The target is a STAS domain-containing protein from Streptomyces.

Target sequence: MWVIRLWGDFDAHSIHVVERVSYEVLRSSVAPVVFDLRQVTFVNTALLNHLIALRLHRRVGLVGADRLMRLMIEVSGAALPVFVDLAAARSALSADEAPEA

Starting antibody heavy and light variable domains, each numbered sequentially: VH: DVQLQESGPSLVKPSQTLSLTCSVTGDSVSRNPWSWIRKFPGNRLEYMGYVDYSGNTFYNPSLKSRISITRDTSKNQYYLDLNSVTTEDTATYYCANGALEYWGQGTLVTVSA VL: DIVLTQSPATLSVTPGNSVSLSCRASQSVFYGLHWYQQKSHESPRLLIKFADQLASGIPSRFSGSGSGTDFTLSINSVETEDFGMYFCQQSYNLPFTFGGGTKLEIK

Here is the predicted structure of the unmutated complex.
């Protein structure tokens, strides 16, 4: 599992930093990706749109999504899972390989 | 190794529903997003939509009112329904994974009276 | 929708020569641009992912370059098995879109 930790503000002008890191991870690994948003101070739909496109290439989850980010996910209808912490994310994303009982 | 195989009718009458099945082997339908794509006569490819690992869907806005993508995880299959077809829906239909890395063989569907 | 424009529409080449195919996007797709080969009566085959990454099992005579809006697929020393259609596809925004294709044919 890859963890991408974000800090500060992200909008359409600044999202390119996240895009660069995301594509480097996608090009180097097939592992699931978790975005840690606990230190993010501002987001808008630019981050959401990036995450929506990214999840067609890898399993994507979020930790530390604030109230606004969770609301934007809900309103958009996007199925971006939000986890309480990194341990929960690791457990859930590993469970995808478990056999069905 | 992931393999996908389309199945369904090759001829559909106008105004009917086009229904196709994709059978997946080598991966679980419940673990990944899965896509439908079509290729028109004249080599134009169109992304139709996907169903993801949570069962949520995306539909190309050009098809939103006519398209439905569903899945059956117990059969490891997912499905395309395209309602109210016209001759303009004549195309080769492909299933593929979410990243479009693995494609089925394609099935030609002709819409004709 | 992001429009991908491929040029030329048809490219005639003698086997052994090298060629380049162009794909231009109507807006930046960053590195989210992929290349496919499709031969007659076959499904598309992924050649290059993320602008420049060779897909598994693809011969090293294929390479990709570019980012943003301008992308190139290069085939060094074309072989007879390389003739067919080539498509670019963007995965930056939904819906995913494809270029109109370049037909590579024997001269």
């Amino acid at each position: 599992m890859w963890v991408i930790r974000l800090w500060g503000d992200f909008d359409a002008h600044s999202i390119h930093v996240v895009e660069r890191v995301s594509y480097e991870v996608l090009r180097s690994s097939v592992a699931p990706v978790v975005f840690d948003l606990r230190q993010v101070t501002f987001v808008n739909t630019a981050l959401l749109n990036h995450l929506i496109a990214l999840r067609l290439h890898r399993r994507v989850g979020l930790v530390g999504a604030d109230r606004l980010m969770r609301l934007m996910i809900e309103v958009s209808g996007a199925a971006l899972p939000v986890f309480v912490d990194l341990a929960a994310a690791r457990s859930a994303l590993s469970a995808d390989e478990a056999p069905e009982a | 190794d992931v393999q996908l195989q389309e199945s369904g009718p090759s001829l559909v009458k106008p105004s009917q529903t086009l229904s196709l099945t994709c059978s997946v082997t080598g991966d679980s339908v419940s673990r990944n997003p899965w896509s439908w794509i079509r290729k028109f006569p004249g080599n134009r490819l169109e992304y139709m939509g996907y169903v993801d690992y949570s069962g949520n869907t995306f539909y190309n806005p050009s098809l939103k009112s006519r398209i439905s993508i569903t899945r059956d995880t117990s059969k490891n299959q997912y499905y395309l329904d395209l309602n109210s077809v016209t001759t303009e829906d004549t195309a080769t239909y492909y299933c593929a994974n979410g990243a479009l890395e693995y494609w089925g063989q394609g099935t030609l569907v002709t819409v004709s009276a | 929708d992001i429009v991908l424009t491929q040029s030329p529409a048809t490219l005639s080449v003698t086997p052994g020569n090298s060629v380049s195919l162009s794909c231009r996007a109507s807006q930046s797709v960053f590195y989210g641009l992929h290349w496919y080969q499709q031969k007659s009566h076959e499904s598309p085959r992924l050649l290059i992912k993320f602008a420049d990454q060779l897909a598994s099992g693809i011969p090293s005579r294929f390479s990709g370059s570019g980012s943003g809006t301008d992308f190139t697929l290069s085939i060094n020393s074309v072989e007879t098995e390389d003739f067919g259609m080539y498509f670019c596809q963007q995965s930056y925004n939904l819906p995913f879109t494809f270029g109109g294709g370049t037909k590579l044919e024997i001269k």

Every structure and every change in binding described here comes from computation, not from measurement.

Does a design with heavy Y53H and N56W plus light F50Y and Q53Y hold the target more tightly? Heavy Y53 rests on target R59 and heavy N56 on A79. Light F50 lies against target Y23, L26, R27 and H57, and light Q53 hydrogen-bonds to R27's backbone. Seemingly not: the predicted grip loosens greatly. No reliable pose emerges, and no single mutation can be blamed.

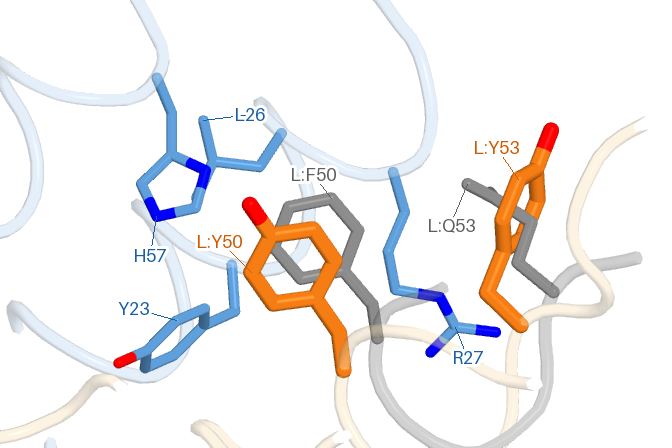
Light F50Y and Q53Y beside target Y23, L26, R27 and H57, with old side chains gray, new ones orange and target residues blue. Throughout, dashed lines are the polar contacts of just the one model drawn; only those that persist from model to model count as bonds in the text.

Is heavy G98R, at a CDR-H3 glycine that grazes target L56, an upgrade over the current lead? No, it is a large predicted downgrade. Arginine probably lacks room and brings positive charge near target R55.

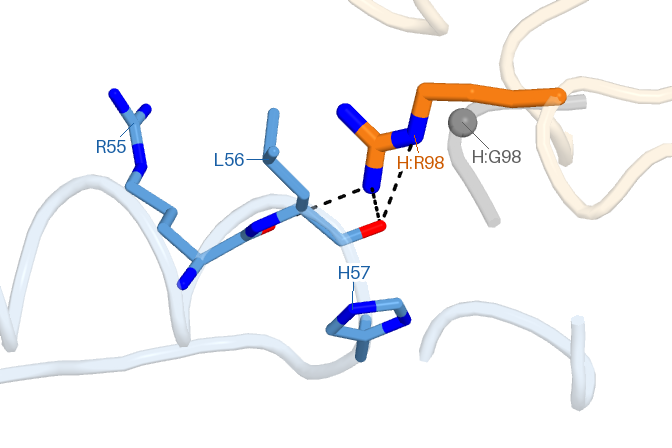
Heavy G98R near target R55, L56 and H57.

Do light S91R and F96N give better affinity, when the serine hydrogen-bonds to target H57 and the phenylalanine covers L56? No, predicted affinity is far poorer. The pair may crowd the histidine while stripping nonpolar cover from the leucine.

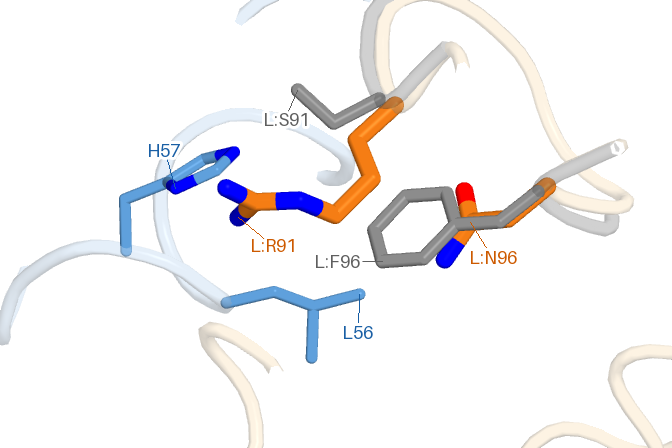
Light S91R and F96N, laid onto the earlier pose, with target L56 and H57.

Which way does binding move with heavy N32D, at a CDR-H1 position without steady target contact? Predicted binding stays about flat. The aspartate finds no steady partner either, although heavy D52 now packs against target R55. The lead is unchanged.

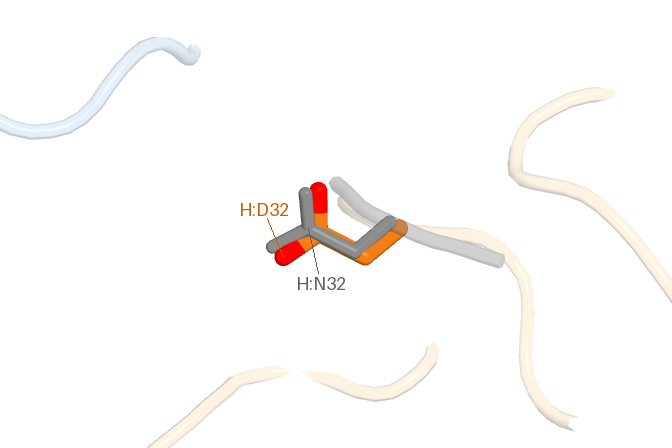
Heavy N32D, with no target residue close enough to draw.

Is binding better after heavy D52W, which replaces a CDR-H2 salt bridge partner of target R55? No, it is predicted to be much worse. Tryptophan cannot pair with the charge, and its bulk probably fits poorly.

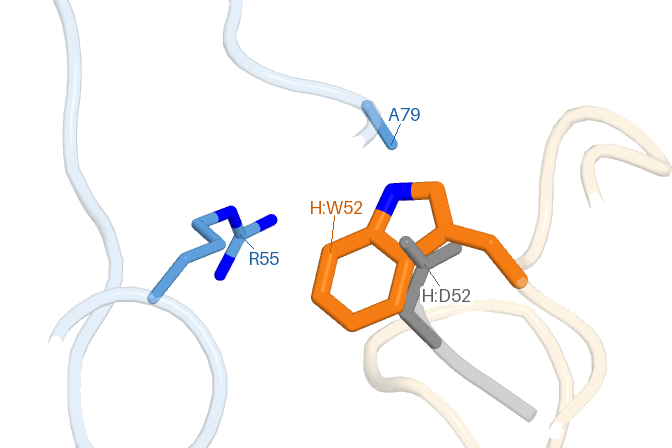
Heavy D52W beside target R55 and A79.

Does heavy G98F, putting a ring where glycine skims target L56, tighten the hold? Apparently not: the modelled hold weakens sharply. Since an uncharged side chain also fares badly, space seems the likelier limit.

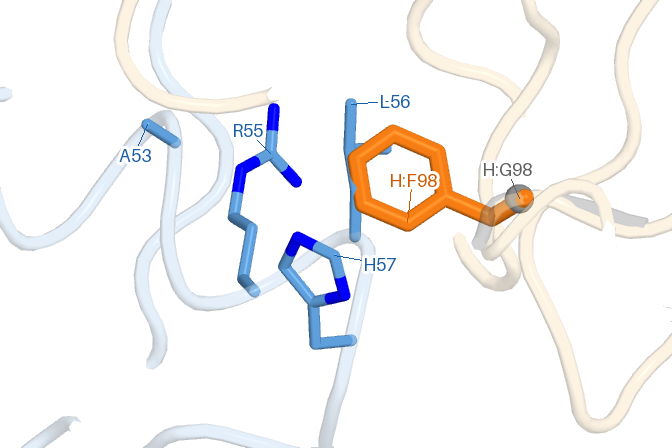
Heavy G98F, laid onto the earlier pose, with target A53, R55, L56 and H57.

Are heavy G98W and light F50Y an upgrade, with the glycine at the edge of target L56 and the phenylalanine against Y23, L26, R27 and H57? No, they are a steep predicted downgrade. Crowding at heavy 98 could explain it, leaving the tyrosine's own effect unknown.

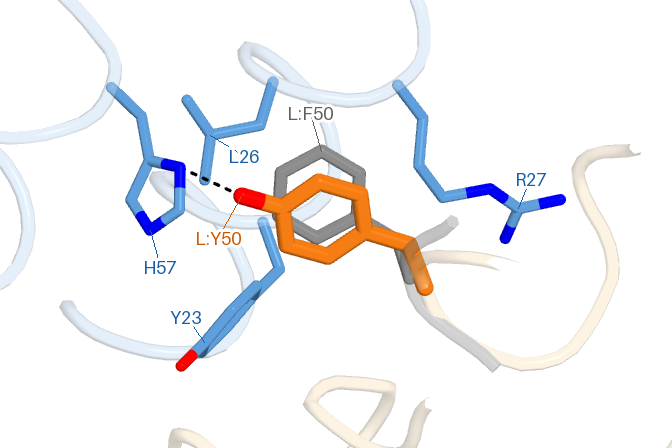
Light F50Y among target Y23, L26, R27 and H57.

Does heavy A99G improve affinity, given that this CDR-H3 alanine touches target H57 and makes a backbone-to-backbone hydrogen bond with L56? Yes, predicted affinity is far better, and this becomes the current lead. Glycine keeps the hydrogen bond and gives up the H57 contact, while heavy D52 and Y53 gain hydrogen bonds to target A79's backbone. Losing the methyl group may let the heavy chain settle more snugly.

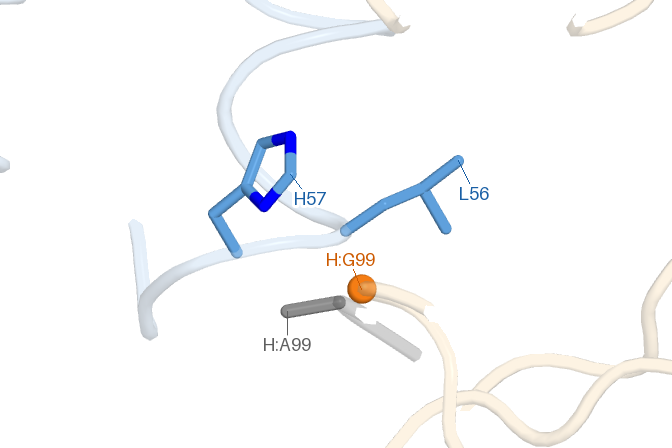
Heavy A99G beside target L56 and H57.

Where does binding go with heavy R31Q and N56H plus light D52H and F96L? Heavy R31 and light D52 form salt bridges with target D96 and R27, respectively. Heavy N56 hydrogen-bonds to target G77's backbone, and light F96 covers L56. Predicted binding goes far downward. Removing both charge pairs is a plausible cause, though the mutations cannot be separated.

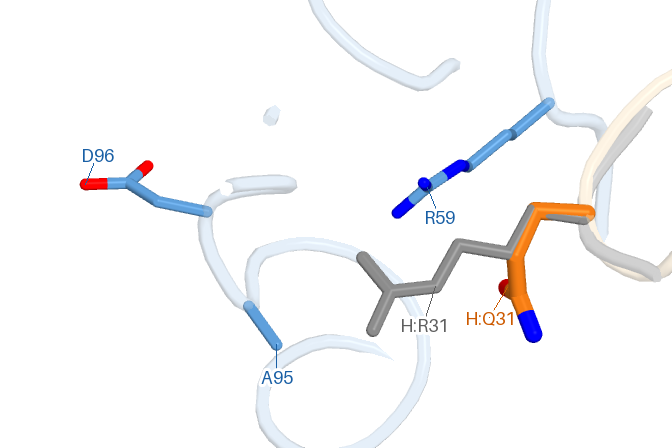
Heavy R31Q near target R59, A95 and D96.

Is binding better after heavy N32L and G98A plus light G32L and F50Y? The first three positions only brush target R59, L56 and Y23, respectively, while light F50 lies against Y23, L26, R27 and H57. No, the prediction is much worse. Enlarging two glycines may overfill the interface, but neither change is isolated.

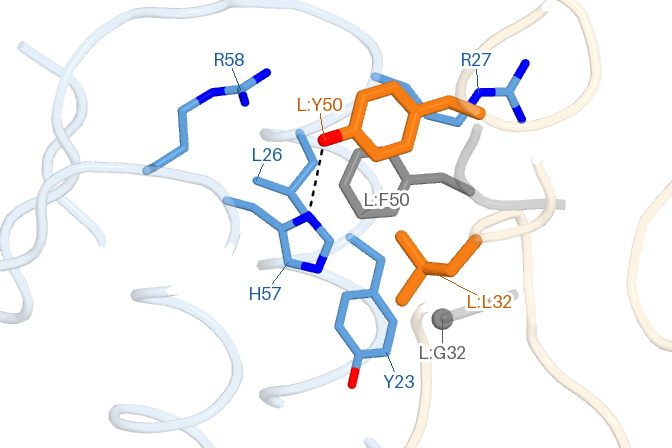
Light F50Y and G32L with target Y23, L26, R27, H57 and R58.

Does heavy G98P, at the glycine just reaching target L56, strengthen the grip? It seems not: the computed grip is far looser. Proline adds bulk and restricts the backbone, so this loop may need glycine's flexibility as well as its small size.

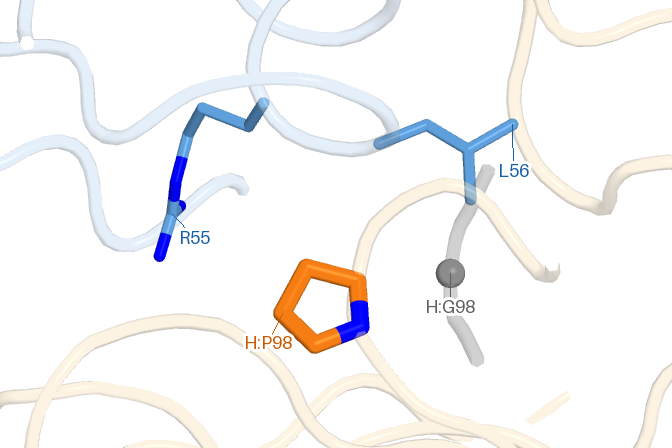
Heavy G98P near target R55 and L56.

Are heavy N32D, D52N and S54R plus light Y31L an upgrade? Heavy N32 and S54 graze target R59 and A79, respectively. Heavy D52 pairs with target R55 and hydrogen-bonds to A79's backbone, and light Y31 rests on Y23. Yes, this is a predicted upgrade, and all four carry forward.

Heavy D32 now forms salt bridges with target R55 and R59. Heavy N52 hydrogen-bonds to target G77's backbone and, like heavy R54, packs on A79. Light L31 spans target Y23 and R27. Heavy Y50 lets go of target R55, while heavy R31 gains a hydrogen bond to it and light L94 reaches L56. The negative charge seems usefully relocated, but N32D alone was neutral earlier, so credit stays with the group.

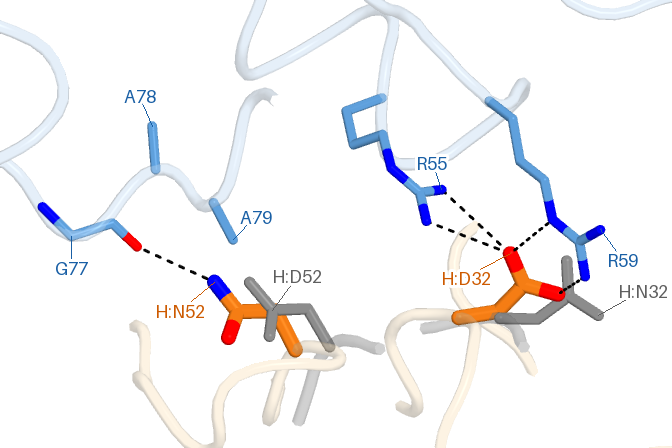
Heavy D52N and N32D with target R55, R59, G77, A78 and A79.

Does heavy Y50W, at a CDR-H2 tyrosine lying against target L56, give better affinity? No, expected affinity is much poorer. The larger ring probably cannot fit among the residues already surrounding that leucine.

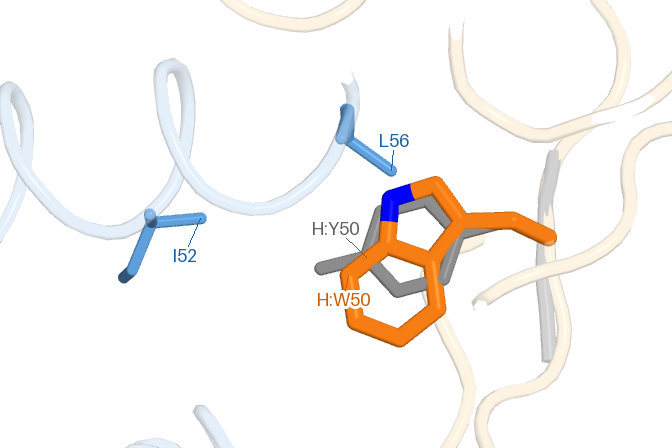
Heavy Y50W, laid onto the earlier pose, with target I52 and L56.

Which direction does binding take with heavy D32G and Y53K plus light L31R and S91A? Heavy D32 pairs with target R55 and R59, and heavy Y53 rests on A79. Light L31 touches target Y23 and R27, and light S91 hydrogen-bonds to H57. The predicted direction is sharply downward. Together they remove polar partners and add positive charge near target arginines, which likely repel it.

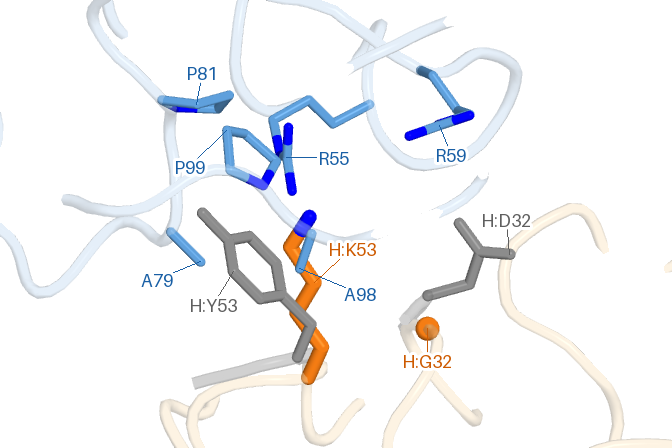
Heavy Y53K and D32G with target R55, R59, A79, P81, A98 and P99.

Is binding better after heavy T57A, at a CDR-H2 position with no lasting target contact? Yes, it is predicted to be better, and the mutation joins the lead. Alanine makes no steady contact either, but heavy R31 gains packing on target R59 and hydrogen bonds to the backbones of A92 and L93. The effect looks indirect, and the contacts do not show how it arises.

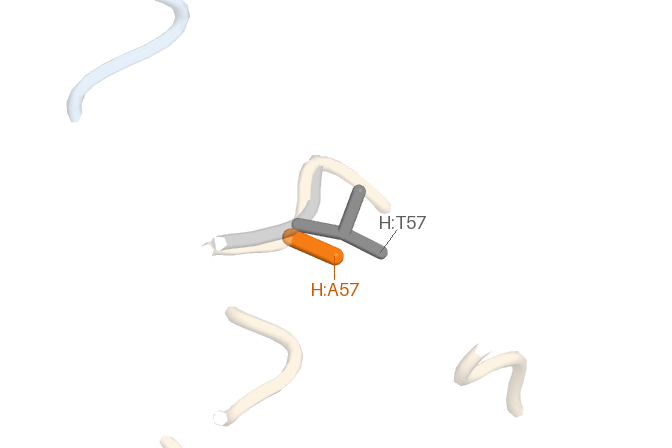
Heavy T57A, with no target residue near enough to show.

Does a design with heavy R54H and light S91Y cling more tightly? The arginine now pairs with target E74, touches G77 and hydrogen-bonds to A78's backbone, while the serine bonds to H57. Seemingly not: its predicted grip slackens greatly. Histidine may fall short of the glutamate, and tyrosine may crowd target H57.

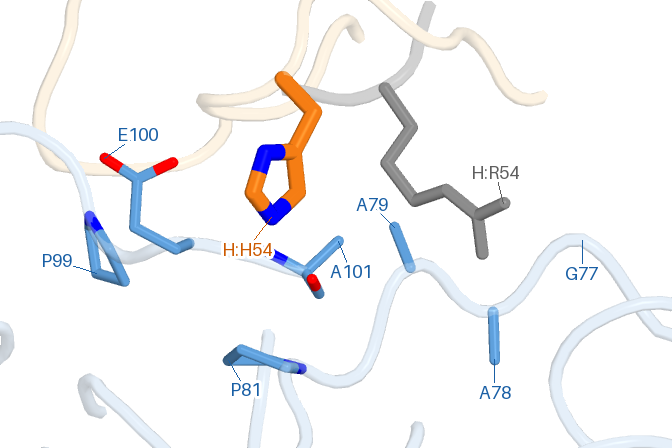
Heavy R54H near target G77, A78, A79, P81, P99, E100 and A101.

Are light F30S and Y92R an upgrade? The phenylalanine lies against target H16, E19 and Y23, and the tyrosine touches Y23 and hydrogen-bonds to E19. Yes, the predictions call it an upgrade, and both are kept. Light S30 retains only the Y23 contact, while light R92 forms a salt bridge with target E19. Heavy R31 loses its hydrogen bonds to the backbones of target A92, L93 and E97. The new charge pair may outweigh these losses, though neither mutation is tested alone.

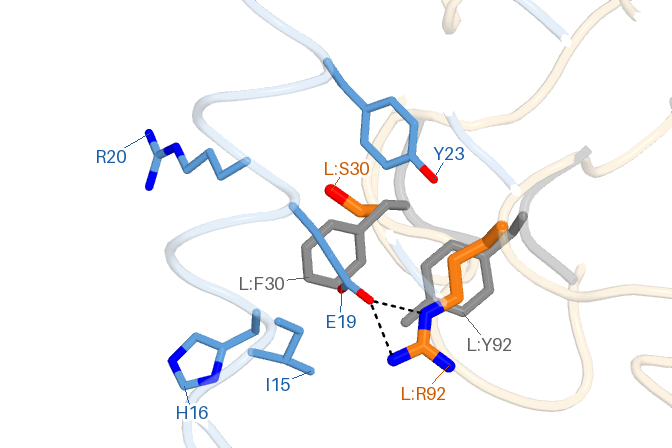
Light Y92R and F30S with target I15, H16, E19, R20 and Y23.

The best design overall carries heavy N32D, D52N, S54R, T57A and A99G with light F30S, Y31L and Y92R, and is predicted to bind far better than the start.

Its sequence: VH: DVQLQESGPSLVKPSQTLSLTCSVTGDSVSRDPWSWIRKFPGNRLEYMGYVNYRGNAFYNPSLKSRISITRDTSKNQYYLDLNSVTTEDTATYYCANGGLEYWGQGTLVTVSA VL: DIVLTQSPATLSVTPGNSVSLSCRASQSVSLGLHWYQQKSHESPRLLIKFADQLASGIPSRFSGSGSGTDFTLSINSVETEDFGMYFCQQSRNLPFTFGGGTKLEIK

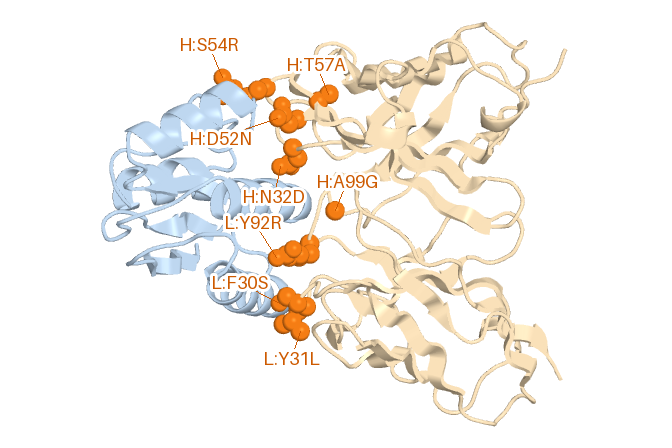
The final complex, with the target pale blue, the binder pale orange and mutated side chains as orange spheres.

What does this target want from a binder? The predictions favor a close fit around target L56 and H57. Heavy P33 and Y50 and light L94 and F96 give the leucine nonpolar cover, a glycine at heavy 99 hydrogen-bonds to its backbone, and a small polar serine at light 91 bonds to the histidine. Nearby, light F50 and L31 supply hydrophobic surface for target Y23 and R27.

The favored design also matches charges: heavy D32 with target R55 and R59, light D52 with R27, heavy R31 with D96, and light R92 with E19. At the target's G77 to A79 loop, heavy N52 and N56 offer hydrogen bonds to the backbone, while heavy Y53 and R54 pack alongside.

The predictions argue against replacing heavy G98 and against tryptophan at heavy 50 or 52. With less certainty, since these changes come only in combinations, they also discourage bulk at light 91, tyrosine at light 50 and extra positive charge facing the target's arginines.